A binder for FtsQ, a cell division protein from Salmonella enterica, faces a chemically mixed site. A helix presents leucine, valine and aromatic side chains alongside arginines, and a neighboring strand offers backbone groups for hydrogen bonding, so nonpolar surface must be covered without stranding the polar groups around it. All structures and binding changes described here were computed by a predictive model, and none was measured.

Target sequence: MLYGPEGSASEVLQGYREMGQVLAKDKFTLKEAAMTARRSWQLTLNNGIKLNLGRGDTMKRLARFVELYPVLQQQAANRWQTD

Starting binder, a 94-residue minibinder: SKKRIKRIAKILKLYIELLSFFSVDQARKIKDLAIAFVKSNGLSEKVIEEIKKLLEKIVNFKANNEDDDDDDELEELVEKLKEELVKIIEKAFQ

Folding the sequences together gives this model.
């Protein structure tokens, strides 16, 4: 589902598609994408993760999330082995 | 060992960055994972408490600024806390 201020449908759809392409690299898919009137973005992923990307450099922040999350998820799942 | 110190600091910096992306409720869960990581690495209780307080600053900032529209303040806080983290870790192994 896509959400945004009145008259923003094209802008929200374009952002949804761009962010979806970035997320697909790690097999995430967007469940919801919302843009506020101040152009702040909030995403909900299929696995229930909710991201606050803000309004500046949103694509850069999303790419960083995609890079970081799998590393930390693997560590949490495997627990850090002793030295 | 210096390798272990660097690895711990690198992982905690990643946790600090990741905390900035999540909603408040999910950020609290990520904070708990980071604290569990710290506890499993044999740091003293004093150091664990310092790191816990550092991570809580990010979560509290997000909780107090849920309506925020200023990513610059959050990014500045993240970079400051990564620097503080390095200092905490270096002191712990002196």
């Amino acid at each position: 589902m896509l959400y945004g201020p009145e008259g923003s449908a094209s802008e929200v759809l374009q952002g949804y598609r761009e962010m979806g392409q970035v997320l697909a690299k790690d097999k995430f898919t967007l469940k919801e994408a919302a843009m506020t009137a101040r152009r702040s973005w909030q995403l909900t992923l299929n696995n229930g993760i909710k991201l606050n990307l803000g309004r500046g450099d949103t694509m850069k922040r999303l790419a960083r999330f995609v890079e970081l999350y799998p590393v930390l998820q693997q560590q949490a799942a495997n627990r850090w082995q002793t030295d | 060992s210096k390798k272990r110190i660097k690895r711990i600091a690198k992982i905690l910096k990643l946790y600090i960055e990741l905390l900035s992306f999540f909603s408040v409720d999910q950020a609290r869960k990520i904070k708990d994972l980071a604290i569990a990581f710290v506890k499993s690495n044999g740091l003293s209780e004093k150091v664990i408490e310092e790191i816990k307080k550092l991570l809580e600053k990010i979560v509290n900032f997000k909780a107090n600024n849920e309506d925020d529209d200023d990513d610059d303040e959050l990014e500045e806080l993240v970079e400051k806390l990564k620097e503080e983290l390095v200092k905490i870790i270096e002191k712990a192994f002196q």

In the starting model, the binder's first helix lay against the target helix, the following loop met the target strand, and an acidic stretch reached the target's Arg55. This design was the initial lead. Edits always refer to the binder, and each mutant was made from and compared with the current lead.

A36N replaced a second-helix alanine that had no stable contact with FtsQ. Predicted binding was essentially unchanged. The asparagine found no partner either, and the edit was not kept.

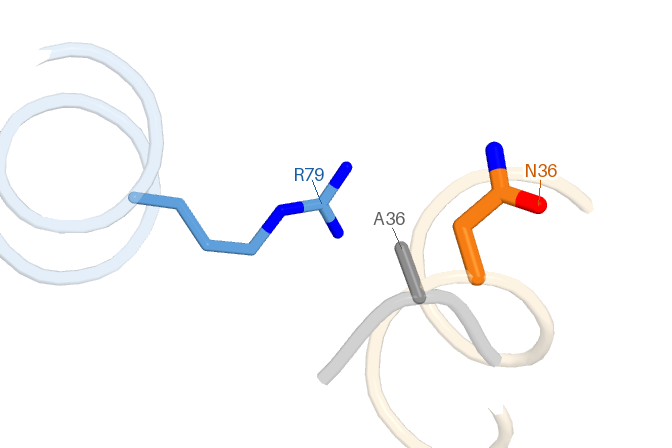
A36N near target Arg79, with the old side chain in gray, the new one in orange and target residues in blue. These views use one predicted model apiece and draw its polar contacts as dashes; only those that persist from model to model count as bonds in the text.

I11V, F21Y and F22N were combined. Binder Ile11 had rested on target Gln75; Phe21 had lain against target Arg61, Arg64 and Phe65, with a backbone hydrogen bond to Asn52; and Phe22 had covered target Ile49, Leu51, Phe65 and Tyr69. The mutant was a poorer predicted binder. It could not be placed reliably on the target. Adding polar groups to a nonpolar patch may have been costly, but no single edit could be blamed.

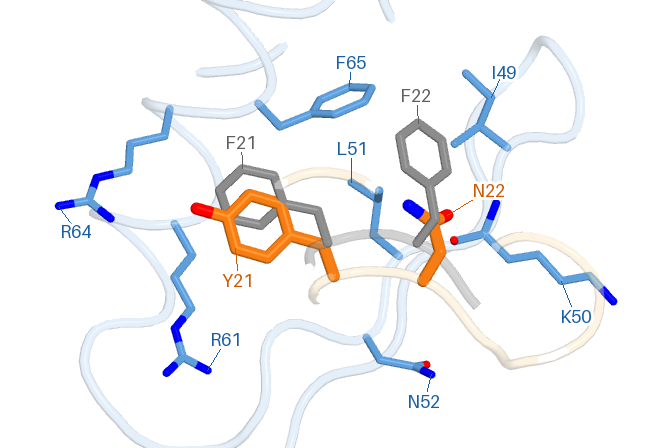
F21Y and F22N with target Ile49, Leu51, Arg61, Arg64 and Phe65.

E17S, L18A and F22Y altered the same face. Binder Glu17 had formed a salt bridge with target Arg64 and touched Leu68, Leu18 had contacted target Phe65, Tyr69 and Leu72, and Phe22 had spanned the target's strand and helix. This mutant underperformed in silico. Its placement was uncertain, plausibly because a charge pair and nonpolar bulk were removed together.

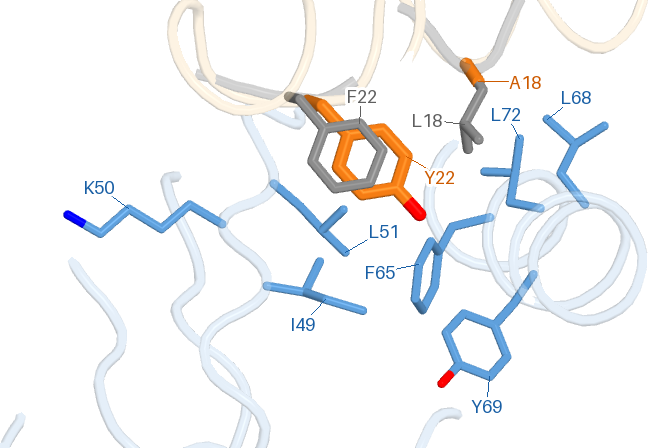
F22Y and L18A with target Ile49, Leu51, Phe65, Tyr69 and Leu72.

R4L changed a first-helix arginine with no lasting target contact. The predicted effect was neutral. Leucine also stayed clear of FtsQ, and the starting design remained the lead.

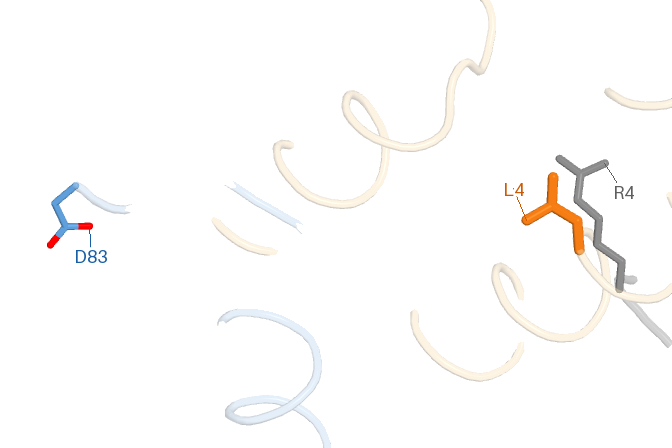
R4L near target Asp83.

L14M exchanged a first-helix leucine that sat against target Leu68 and Leu72. Predicted binding was stronger, and the mutant became the current lead. Methionine contacted target Leu68 and Val71, perhaps because its flexible, unbranched chain followed the helix surface more easily. Nearby, binder Leu18 gained target Leu68 and binder Phe21 gained target Leu53, while contacts with target Tyr69 and a backbone bond to Lys50 lapsed.

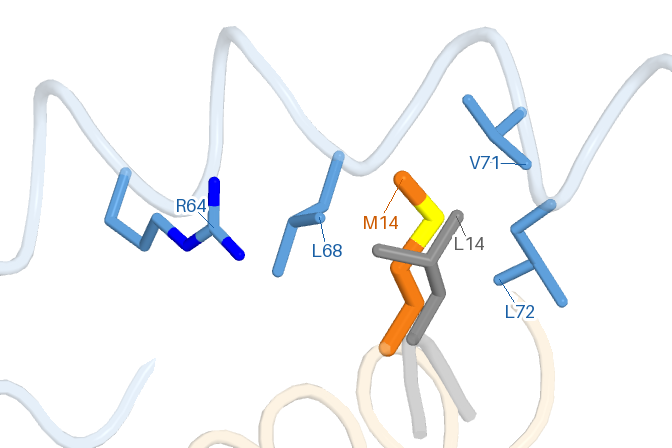
L14M with target Arg64, Leu68, Val71 and Leu72.

M14F, E17W and D69Q came together. Binder Met14 had touched target Leu68 and Val71, while Glu17 and the loop residue Asp69 had paired with target Arg64 and Arg38, respectively. The mutant was expected to be a far weaker binder. No dependable binding arrangement emerged. Crowding by the rings and loss of the salt bridges were both possible causes.

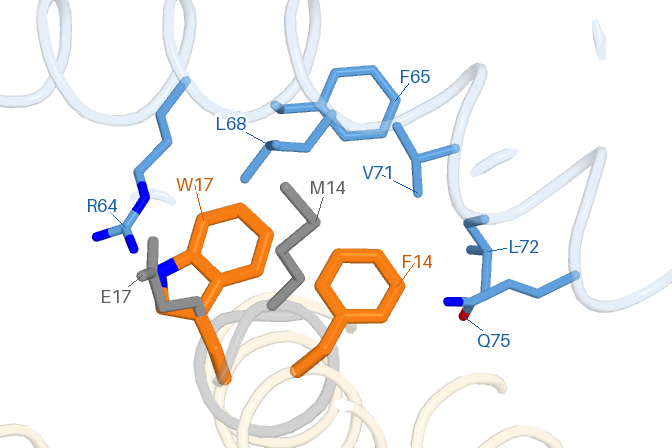
M14F and E17W with target Arg64, Leu68, Val71 and Leu72.

D71E lengthened a fourth-helix aspartate that lay on target Gly54 and hydrogen-bonded to the backbone of Arg55. The predicted effect was negative. Glutamate kept that bond but left Gly54, and binder Phe21 lost target Leu53. With charge unchanged, the extra methylene probably fitted this target loop less well.

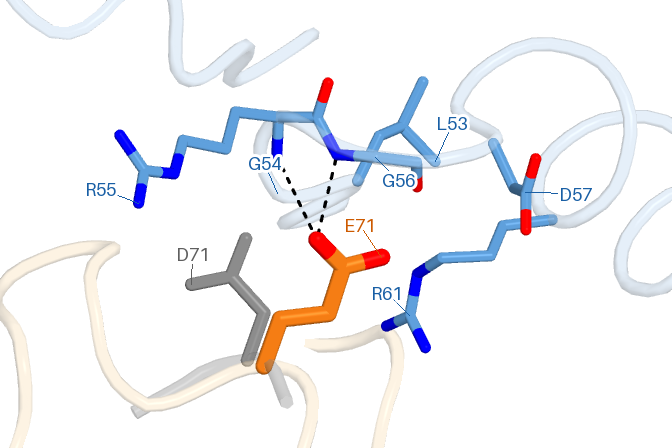
D71E with target Gly54, Arg55, Gly56 and Arg61.

D68E lengthened a loop aspartate that only grazed target Ser40. Predicted binding stayed about level, so the edit was dropped. Glutamate held no steady contact, suggesting a peripheral position.

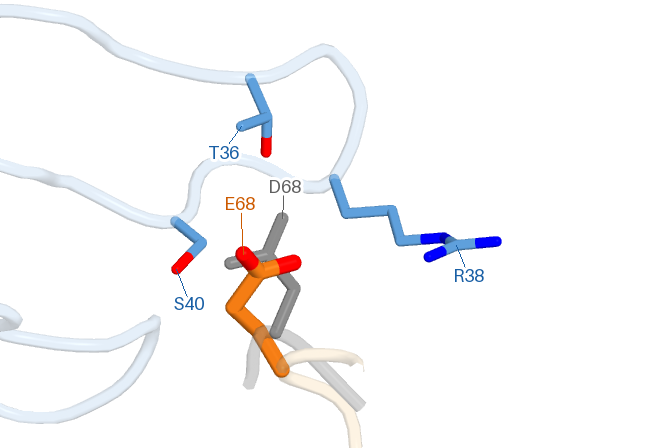
D68E near target Thr36, Arg38 and Ser40.

L18Y replaced the leucine nestled among target Phe65, Leu68 and Leu72. The result was a poorer predicted binder. Tyrosine still touched both leucines and hydrogen-bonded to their backbone, but it lost Phe65, and binder Phe21 lost target Leu53. The new bonds apparently did not make up for a less snug nonpolar fit.

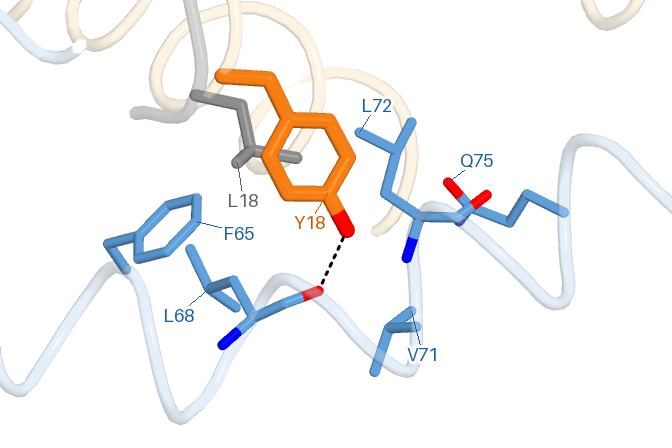
L18Y with target Phe65, Leu68 and Leu72.

I30T changed a second-helix isoleucine that brushed target Leu72. The mutant performed comparably in silico and was not retained. Threonine made the same light contact. Other shifts, including a new salt bridge from binder Glu75 to target Arg61, brought no net predicted gain.

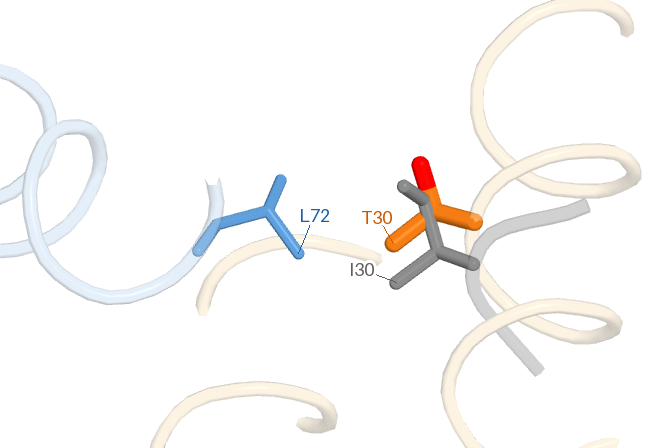
I30T beside target Leu72.

D32S removed a second-helix charge that had no steady partner on FtsQ. The predicted effect was negligible. Serine was equally unengaged, and the lead stood.

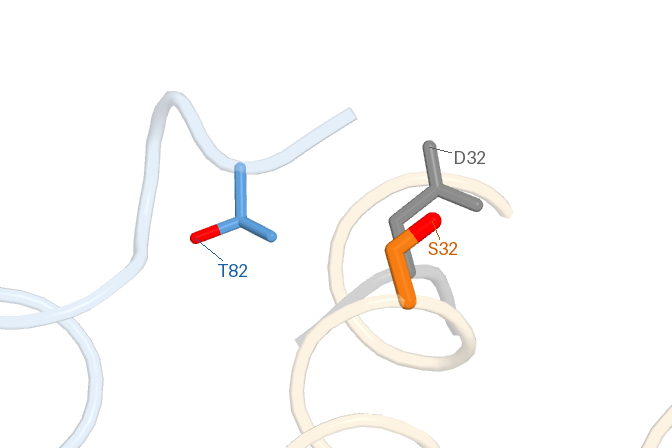
D32S near target Thr82.

F21L, Q26S and S40A were introduced together. Binder Phe21 had contacted target Leu53, Arg61, Arg64 and Phe65 and bonded to the Asn52 backbone; second-helix Gln26 and Ser40 had no persistent contacts in the current lead. The mutant outperformed that lead in silico, and all three edits were carried forward. Leu21 preserved these interactions except with Leu53, Ser26 hydrogen-bonded to the backbone of target Lys50, and Ala40 made no contact. Binder Ser23 regained its backbone bond to Lys50, while binder Met14 and Leu18 reached target Leu72 and Tyr69, respectively. Smaller side chains may have let the binder settle along the strand, although no edit was isolated.

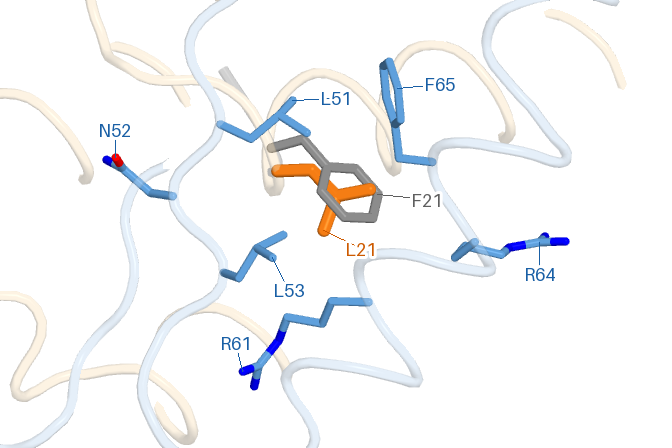
F21L with target Asn52, Leu53, Arg61, Arg64 and Phe65.

F22M replaced the loop phenylalanine lying on target Ile49, Leu51, Phe65 and Tyr69. This mutant was a better predicted binder and took over as the current lead. Methionine only skimmed the target strand from Ile49 to Asn52, and binder Glu17 and Leu18 lost some helix contacts. The contacts did not explain the gain.

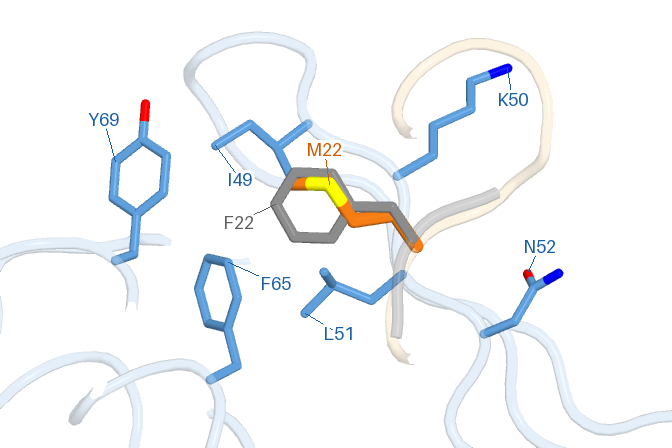
F22M with target Ile49, Lys50, Leu51, Asn52, Phe65 and Tyr69.

K13Q, A36N and D68K changed two helical residues without steady contacts and a loop aspartate that brushed target Arg38. Predicted binding hardly moved, and none was kept. Gln13 stayed free, while Asn36 and Lys68 lightly touched target Arg79 and Arg38, respectively. Position 68 seemed marginal enough to tolerate a charge reversal.

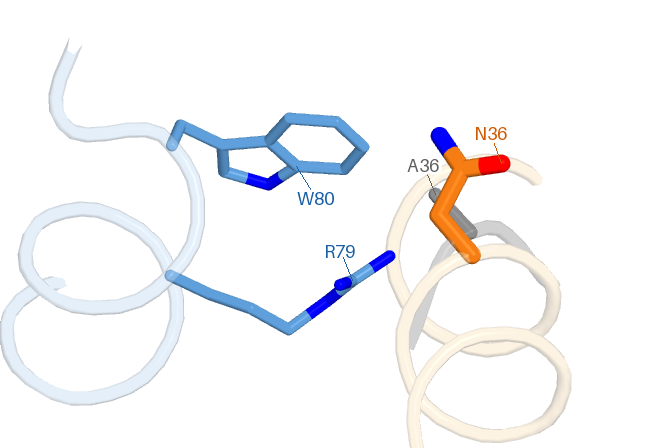
A36N near target Arg79 and Trp80.

M14R put a charged residue in place of the methionine covering target Leu68, Val71 and Leu72. Predicted binding was weaker. Arginine retained the leucines but not Val71. Its positive charge was probably unwelcome on this nonpolar patch near target Arg64.

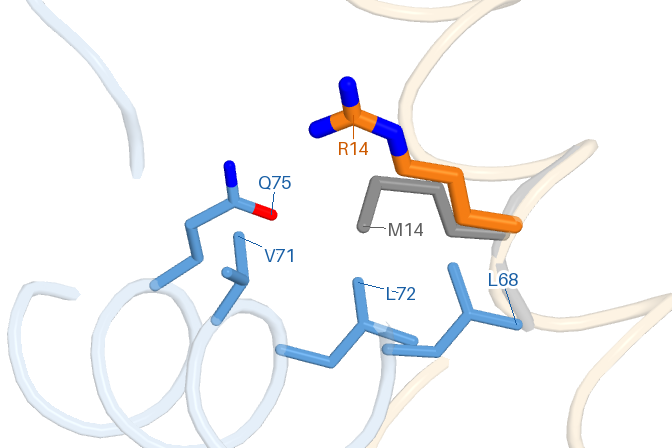
M14R with target Leu68, Val71, Leu72 and Gln75.

R4L, R7Q and K62Q removed positive charges. Binder Arg4 had been unengaged, Arg7 had grazed target Arg79, and third-helix Lys62 had grazed target Asn52. The mutant was expected to bind about as well as the current lead, which stayed. Only Gln62 kept its faint contact, suggesting that these charges mattered little.

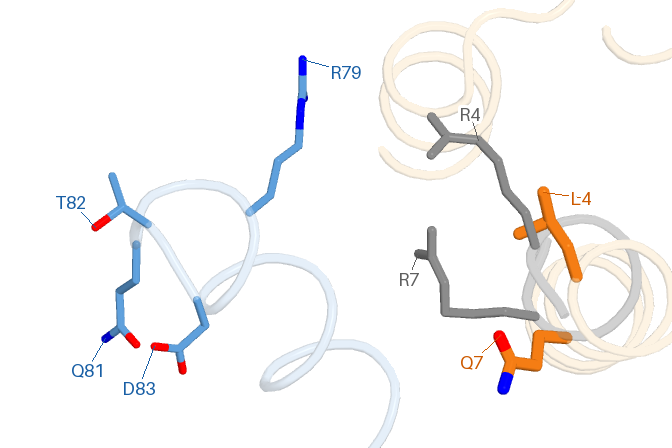
R7Q and R4L near target Arg79, Gln81, Thr82 and Asp83.

M14Q, S23G and D67E were combined. Binder Met14 had covered target Leu68, Val71 and Leu72; in the loops, Ser23 had touched target Lys50 and bonded to its backbone, and the Asp67 backbone had bonded to target Arg38. The predicted effect was neutral, and the edits were not adopted. Gly23 kept the backbone bond, and Glu67 switched to target Gln42. Gln14 lost Val71, as arginine had, hinting that charge explained the arginine result better than that contact did, though the accompanying edits could have masked a cost.

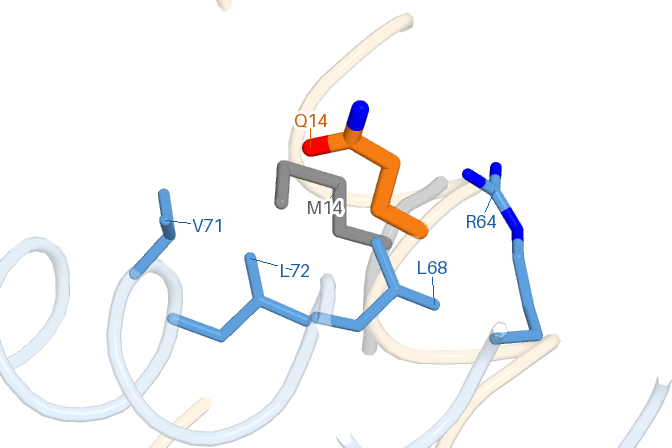
M14Q with target Arg64, Leu68, Val71 and Leu72.

E79K reversed a fourth-helix charge with no stable target contact. Predicted binding was much the same. Lysine likewise stayed away from FtsQ, and the lead was unchanged.

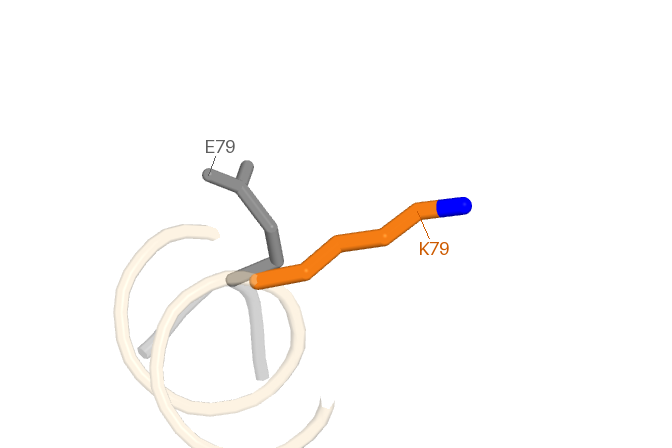
E79K, with no target residue close enough to be drawn.

R7G, A36K and N41R changed binder Arg7 and Asn41, which both brushed target Arg79, and the unengaged Ala36. The mutant matched the current lead in silico without displacing it. Only Arg41 touched the target, lightly, at Gln75 and Gln81, consistent with positions at the rim.

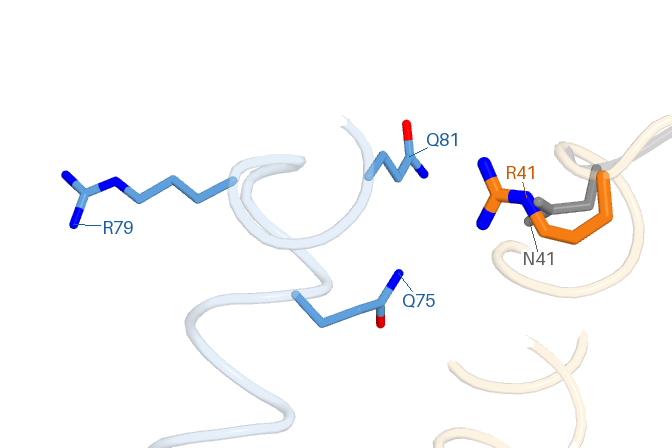
N41R near target Gln75, Arg79 and Gln81.

The best design overall carried L14M, F21L, F22M, Q26S and S40A. It was a far better predicted binder than the starting design, with a confidently modelled interface.

Final binder sequence: SKKRIKRIAKILKMYIELLSLMSVDSARKIKDLAIAFVKANGLSEKVIEEIKKLLEKIVNFKANNEDDDDDDELEELVEKLKEELVKIIEKAFQ

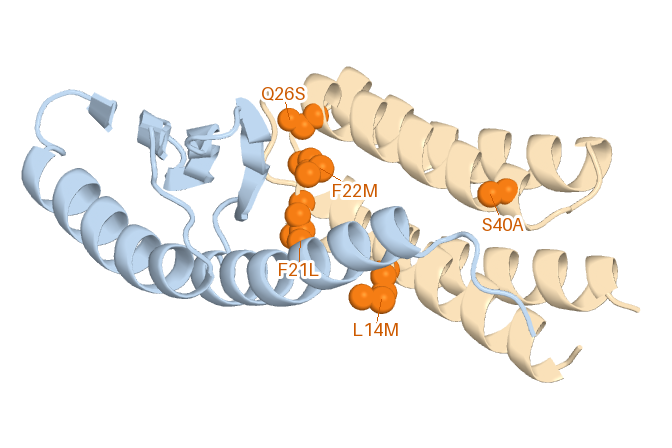
The final complex, with the target in pale blue, the binder in pale orange and side chains that differ from the start as orange spheres.

Overall, the predictions favored moderately sized, uncharged side chains against the target helix: binder Met14 on target Leu68, Val71 and Leu72, and binder Leu18 on target Phe65 and Leu72, supported by binder Ile11, Tyr15 and Phe37 around target Gln75. Methionine was preferred to phenylalanine at binder position 22. Along the strand, the favored design bonded to the backbone of target Asn52 and Lys50 through binder Leu21, Ser23 and Ser26, although Leu21 and Ser26 were only introduced as part of a group. Acidic binder residues met the target's arginines: Glu17 paired with Arg64, Asp69 with Arg55, and Asp71 and Glu75 with Arg61. The predictions disfavored arginine at binder position 14, tyrosine at 18 and the longer glutamate at 71, as well as combinations that removed Glu17 or put polar groups at 22. Edits at the rim or away from the interface offered no predicted benefit.